The target is a cyclic nucleotide-binding domain protein from Eubacteriales.

Target sequence: MPKNNSSDLIAPYMSPWLSMDDEDWESILKDSTVKTYARDAVIYRQGDETPYVYLVKEGRVVLDLYGINGRRRSIYIADKGTCFGELACLDRLANYCTATTCTKTTLYLIPKKRFIEEIYKNPDFSMTLLKALSLKTRLITSLLEQMSFNDSSYRVYHSLLSLIQLYGVQTKEGSYKLNIKFTHQEMAYQTGLSRVSVSNIFLSLTNKGLIEKENGYLIVKDIKALKEYLIKEDWELE

Starting minibinder sequence: DEARKKNRREFRWELKVLRRQLDQRLWRIYLAGKKAAKEDGDAGVKEAVDQWDQAEKDYNEAVKAAKEAYEKEDAKLAQ

Computed backbone of the complex, before any changes:
Amino acid sequence: MPKNNSSDLIAPYMSPWLSMDDEDWESILKDSTVKTYARDAVIYRQGDETPYVYLVKEGRVVLDLYGINGRRRSIYIADKGTCFGELACLDRLANYCTATTCTKTTLYLIPKKRFIEEIYKNPDFSMTLLKALSLKTRLITSLLEQMSFNDSSYRVYHSLLSLIQLYGVQTKEGSYKLNIKFTHQEMAYQTGLSRVSVSNIFLSLTNKGLIEKENGYLIVKDIKALKEYLIKEDWELE
Amino acid sequence: DEARKKNRREFRWELKVLRRQLDQRLWRIYLAGKKAAKEDGDAGVKEAVDQWDQAEKDYNEAVKAAKEAYEKEDAKLAQ
Repeated sequence: MPKNNSSDLIAPYMSPWLSMDDEDWESILKDSTVKTYARDAVIYRQGDETPYVYLVKEGRVVLDLYGINGRRRSIYIADKGTCFGELACLDRLANYCTATTCTKTTLYLIPKKRFIEEIYKNPDFSMTLLKALSLKTRLITSLLEQMSFNDSSYRVYHSLLSLIQLYGVQTKEGSYKLNIKFTHQEMAYQTGLSRVSVSNIFLSLTNKGLIEKENGYLIVKDIKALKEYLIKEDWELE
Repeated sequence: DEARKKNRREFRWELKVLRRQLDQRLWRIYLAGKKAAKEDGDAGVKEAVDQWDQAEKDYNEAVKAAKEAYEKEDAKLAQ
């Protein structure tokens, strides 16, 4: 279990709802280069200058800050329809974070020059970019508020609620199978928690009969009971 | 064709706005619920969950209304 004083990084997190559809980006995606990366591949490192803005076609990318002592602080996950690297394009500074794939990931690679040209010539594209930045700003602001309460169980639940919305298949009233596999490390990135904290929260929820696994898929067994548990939760029992 | 694409973009954006409104409301209900659970026990928990359920219901109704409005306009534009 990581110690709080050496691995206790606060990381704001983004839900998959930051994603926009390929249609929202259509004008820049036609004829764009597409590249597929293996899991855990580094796309660029903090401080790099790269010639592209990236858009996720499939998969997931985590954006991390690394401190001088090597501590990792995840800031968001980019999934299908989320762009990243656009700040360095817009402000002409180096990339401020490291971008690493969480899964096998396919990206559109958009040359920075073309990205800037599209901003000037296409108001619909510019509005799409403004909306994407607005979503990121709202998420980061919300995560800052949530971090002031340091409530890890709510962050896990909030992430699960998002996964239910995107991948949930109702099996009976109040019960959902999440039609996506993910690791505790991926949940940790998404929530800004350590992997150990995520594992402990999931173990507690499993022991209470609130979630289970079936063939590698997570089942949320009773969403109303889960809400009651989260409101009453005292994690000292872990 | 371009009008239909614009309508789809606006609809998908509306859905994101509605979701962010839900997220904000749920966070406030959760915080109030933690306090109520400590002060009022199970009655406070029940009130918080009821508010949570109502917030989700209001969201689902807003999404349904937005989807219906989108489909009506899309059909009109397809003519």

All structures and changes in binding described here come from computation, not experiment.

## Round 1: K16G/D42T

K16G/D42T scores about level with the starting design, which remains the reference, the best design so far and the base for the next swaps. In binder helix 1, K16 hydrogen-bonds to the backbone of target S19 and leans on target L135. In helix 2, D42 forms a salt bridge with target K232. Neither replacement holds a steady contact, so these interactions appear dispensable in the starting pose.

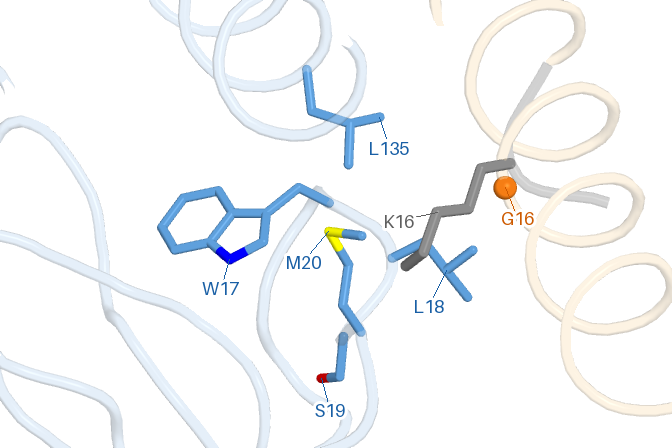
K16G with target W17, S19, M20 and L135, showing the old side chain in gray, the new in orange and target residues in blue. Here and below, any dashes link polar atoms that lie close in one sampled model; the text counts only contacts that most of the models share.

## Round 2: A37E/D53R

With A37E/D53R, predicted affinity falls, and the pair is dropped. Binder position 37 is peripheral, grazing target I231 as alanine and target K232 as glutamate. Binder D53, in helix 2, has a salt bridge to target K227, which arginine only brushes. Putting a positive charge beside that lysine is the likelier cost, though neither swap is tested alone.

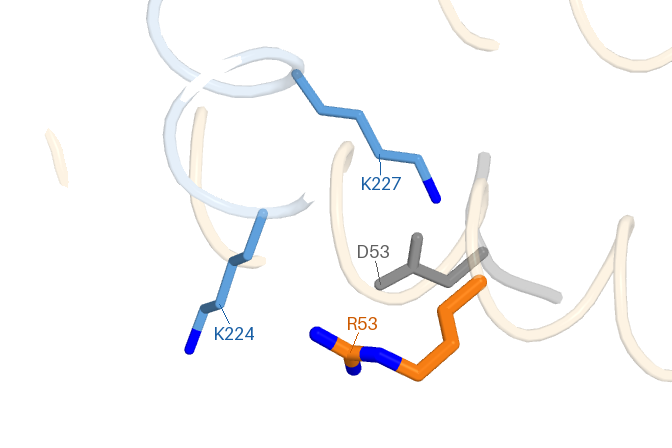
D53R beside target K224 and K227.

## Round 3: V45D/W52E

V45D/W52E scores far below the reference and is discarded. Both residues sit in binder helix 2, where V45 rests against target E228, I231 and K232, and W52 against target Y154, Y157, K227 and I231. The variant cannot be placed reliably, so its contacts are unknown. Two carboxylates probably make poor cover for a surface of aromatic rings, isoleucine and the carbon stems of charged residues.

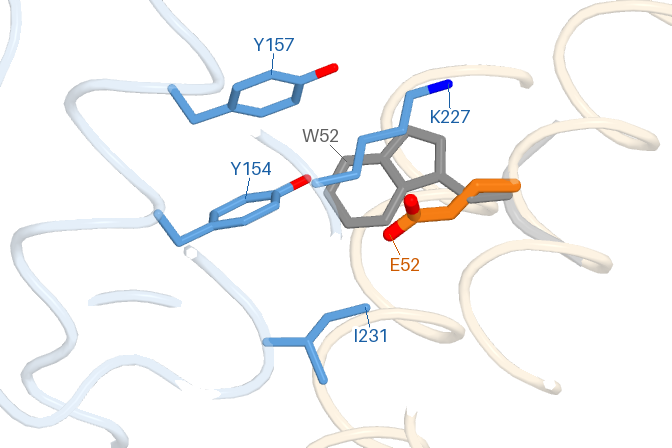
W52E laid onto the reference pose, with target Y154, Y157, K227 and I231.

## Round 4: L31E/E56K

Predicted affinity falls sharply for L31E/E56K, so the starting design stays. In the reference, binder L31 meets the ring of target F149, and binder E56 pairs with target K227. The variant has no trustworthy pose to inspect. Plausibly, E31 brings charge to a hydrophobic contact while K56 turns attraction into repulsion, but their effects cannot be separated.

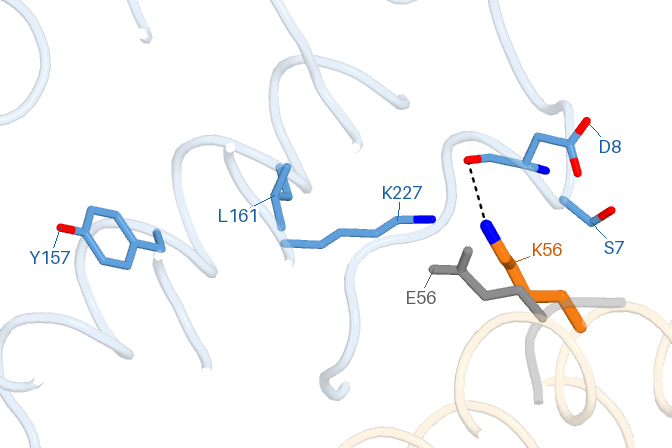
E56K with target Y157, L161 and K227.

## Round 5: R12L/Y30R

R12L/Y30R underperforms in silico and is not kept. Binder R12 forms salt bridges with target D21, E23 and D24, whereas leucine merely skims target L18. Farther along helix 1, Y30 hydrogen-bonds to target D151 and lies against target Y154, L230 and I231. Arginine retains only Y154, adding a hydrogen bond to it. The pose shifts, and binder R9 and D23 lose their bonds to target D124 and H158, respectively. A charge may suit position 30 poorly, although R12L could contribute too.

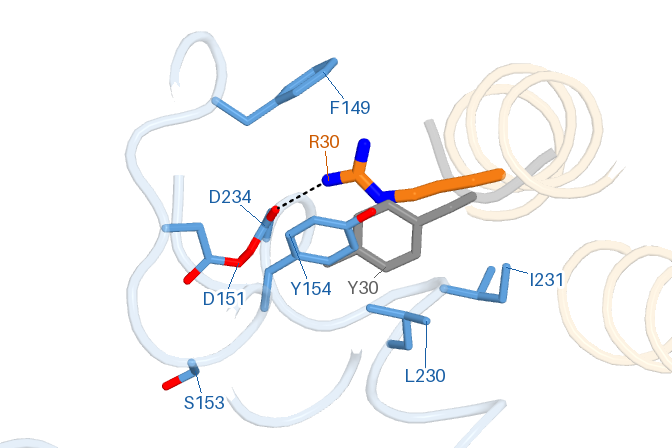
Y30R among target D151, Y154, L230 and I231.

## Round 6: R19K/R20Q

R19K/R20Q leaves predicted affinity about the same, and the reference stands. In binder helix 1, the shorter K19 gives up arginine's hydrogen bonds to target S162 and Q165. Position 20 moves from target W17 to target L135 and R138. Elsewhere, binder R28 gains a salt bridge to target E145, while binder R9 and R12 lose theirs to target D124 and E23. Gains and losses may roughly cancel.

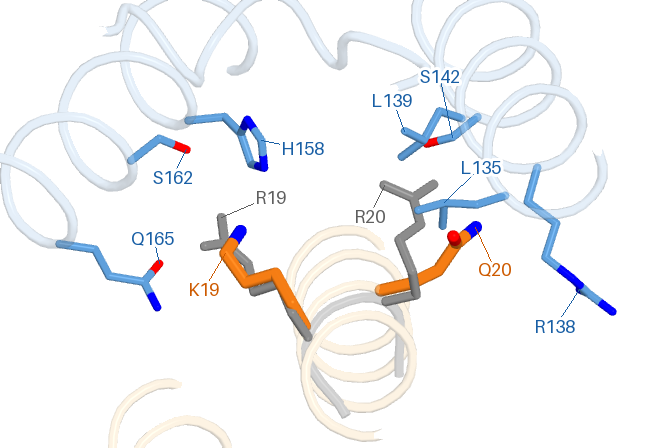
R19K/R20Q with target L135, R138, S162 and Q165.

## Round 7: R8F/R12N

R8F/R12N roughly matches the reference in silico and is not carried forward. Both binder arginines engage the acidic patch around target E23. After the swaps, F8 lies against target P2, and N12 has no lasting partner. These probably exposed salt bridges seem replaceable, which points toward Y30R as the larger problem in round 5, without proving it.

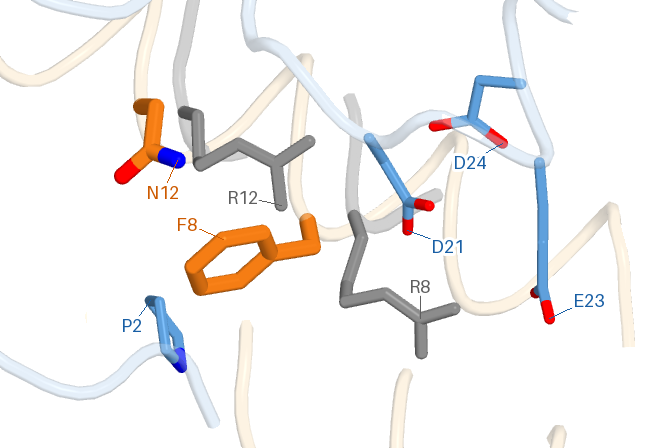
R8F/R12N with target P2, D21, E23 and D24.

## Round 8: W13F/R20F

Predicted affinity rises with W13F/R20F, which becomes the reference. At binder position 13, the smaller ring keeps target K131 but lets go of target L135. Binder R20 touches target W17, whereas F20 settles against target L135, R138 and L139. A neutral ring plausibly suits these leucines and avoids placing positive charge near the target arginine. Binder R28 also gains a salt bridge to target E145. The contacts make F20 an appealing explanation, but the gain belongs to the pair.

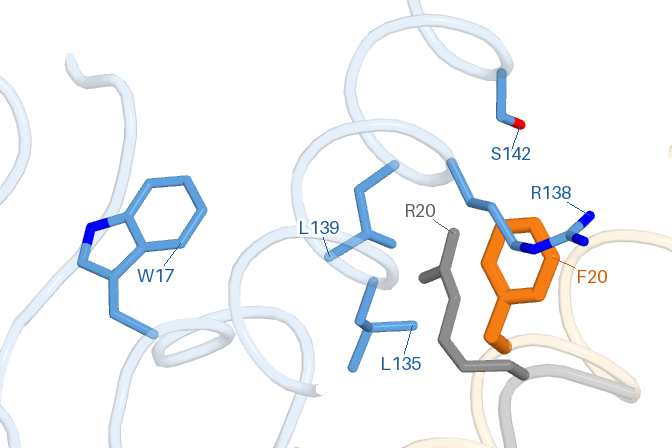
R20F with target W17, L135, R138, L139 and S142.

## Round 9: K38R/D53N

K38R/D53N scores on a par with the new reference and is set aside. Binder K38 hardly reaches target D234, and arginine finds no stable contact. Binder N53 replaces the salt bridge to target K227 with a hydrogen bond. Taken with round 2, this suggests that a polar partner for that lysine can suffice without a negative charge.

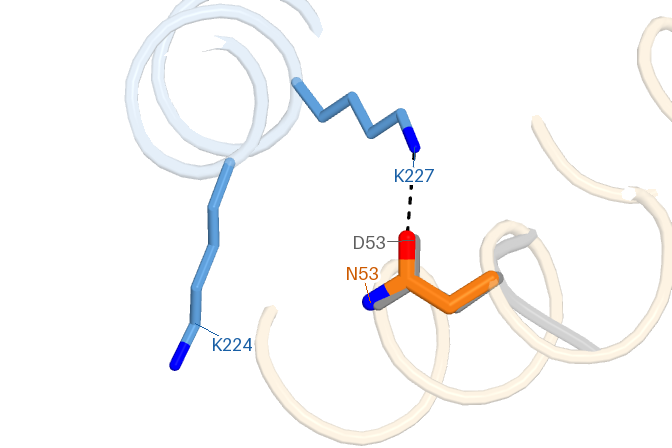
D53N beside target K224 and K227.

## Round 10: L26N/Y30M

L26N/Y30M outperforms the reference in silico, so both swaps join W13F/R20F. Binder L26 only grazes target Y154, while N26 rests on target L161 and hydrogen-bonds to target Q165. Binder M30 keeps target Y154 but gives up tyrosine's contacts with target D151 and L230.

The pose shifts, bringing binder K16 against target W17, S19 and M20 and breaking the salt bridge from binder E56 to target K227. A flexible, uncharged methionine and a new polar anchor may together let the helix seat better. The hydrogen bond to target D151 appears unnecessary.

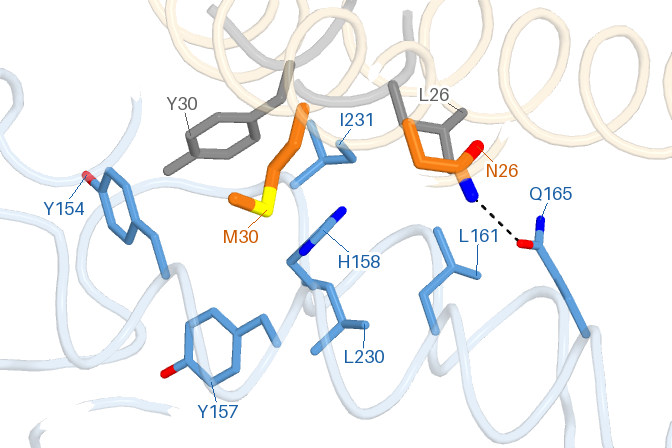
L26N/Y30M with target Y154, L161, Q165 and L230.

## Round 11: D1N/R19Q

Predicted affinity holds roughly steady with D1N/R19Q, and neither swap is kept. The binder's first residue has no persistent target contact in either form. Binder Q19 lies against target L166 just as R19 does. As in round 6, position 19 seems not to need arginine.

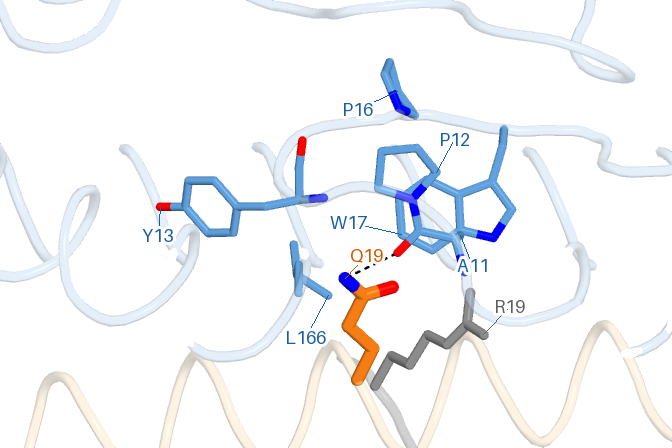
R19Q with target P16, W17 and L166.

## Round 12: L22S/Y59D

L22S/Y59D scores below the reference and is dropped. Binder position 22 trades packing against target Q165 for a hydrogen bond to it, and position 59, in helix 2, loses its faint touch on target L166. Binder N26 also leaves target L161, and binder W27 leaves target R155. The smaller polar residues may support the surrounding packing less well, despite the new hydrogen bond.

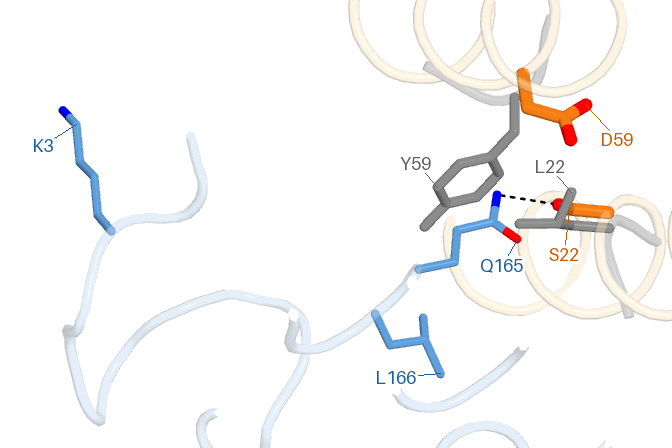
L22S/Y59D with target K3, Q165 and L166.

## Round 13: L22F/L31F

For L22F/L31F, predicted affinity falls, leaving the reference in place. Binder F22 still meets target Q165. Binder L31 spans target F149 and Y154, but F31 keeps only F149. Binder N26 again loses target L161, and binder E56 parts from target Q165. The larger, rigid rings may fit less well than leucine, though either swap could be responsible.

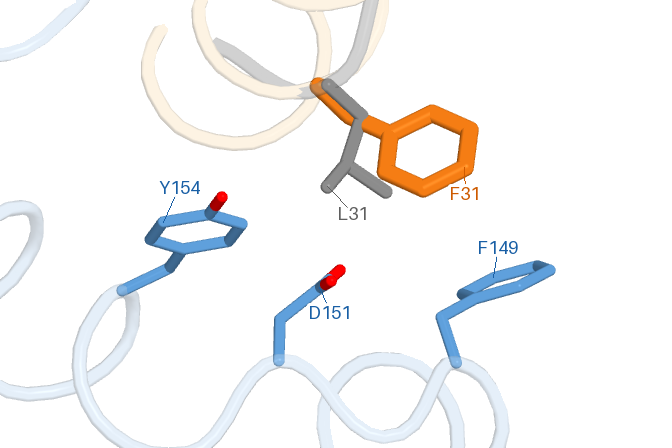
L31F beside target F149, D151 and Y154.

## Round 14: F20Y/D53I

F20Y/D53I underperforms by a wide margin in silico and is discarded. In the current pose, binder F20 touches target W17, R138 and S142, while Y20 sits on target L135, R138 and L139. Binder I53 loses the salt bridge to target K227, and binder N26 loses both target L161 and Q165. Unlike asparagine, isoleucine offers the lysine no hydrogen bond, and tyrosine's hydroxyl may be costly to bury near leucines. Either could explain the drop.

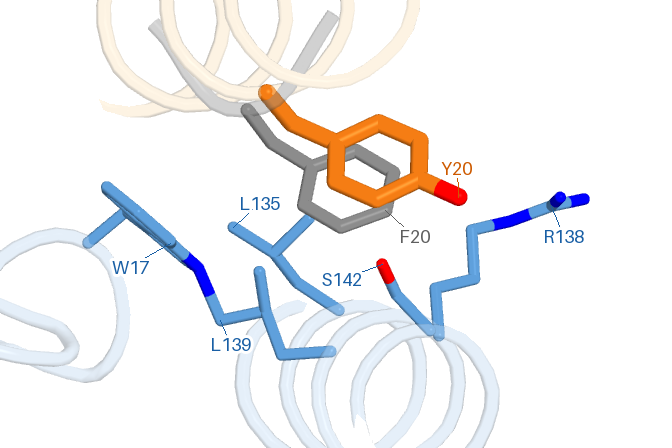
F20Y with target W17, L135, R138, L139 and S142.

## Round 15: K16L/Y59I

K16L/Y59I scores far below the reference and is not adopted. Binder K16 lies along target W17, S19, M20 and L135 and hydrogen-bonds to the S19 backbone. Leucine keeps only L135, and binder I59 makes no steady contact. The pose shifts, separating binder N26 from target L161 and binder A48 from target I231.

Since K16G is tolerated in round 1, lysine may matter only in the pose reached in round 10. Alternatively, binder Y59, also replaced in round 12, may have a role that its sparse target contact does not reveal.

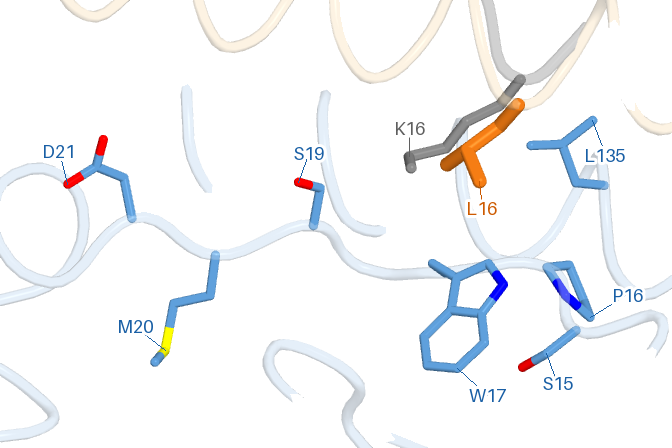
K16L with target W17, S19, M20 and L135.

## The resulting design

The best design overall comes from round 10. It carries W13F/R20F/L26N/Y30M, scores far above the start and has a confidently predicted interface.

Final sequence: DEARKKNRREFRFELKVLRFQLDQRNWRIMLAGKKAAKEDGDAGVKEAVDQWDQAEKDYNEAVKAAKEAYEKEDAKLAQ

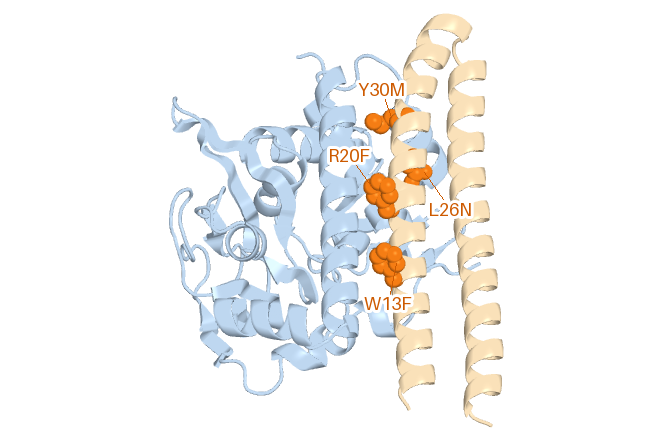
The whole final complex, with the target pale blue, the binder pale orange and the side chains changed by W13F/R20F/L26N/Y30M as orange spheres.

## What the predictions favor

Every swap is tested in a pair, so preferences at single positions are inferences. The predictions favor a hydrophobic face, with binder V45 and W52 around target I231, and binder M30 and L31 against target Y154. Binder W27, never varied, lies broadly against target E145, Y154 and their neighbors. Earlier in helix 1, phenylalanines at 13 and 20 are favored together, along the target helix bearing K131, L135 and R138.

Among polar residues, the models favor binder N26 by target L161 and Q165; its L161 contact disappears in every lower-scoring variant after round 10. They also favor aspartate or asparagine at binder position 53, facing target K227, and keeping binder K16, L22 and Y59 in the final pose. Binder position 19 tolerates lysine or glutamine, and the salt bridges from binder positions 8, 12 and 42 look replaceable, at least in the starting design.

On the binder, the predictions argue against acidic residues at 31, 45 and 52, positive charge at 30, 53 and 56, and the pairs L22F/L31F, F20Y/D53I and K16L/Y59I.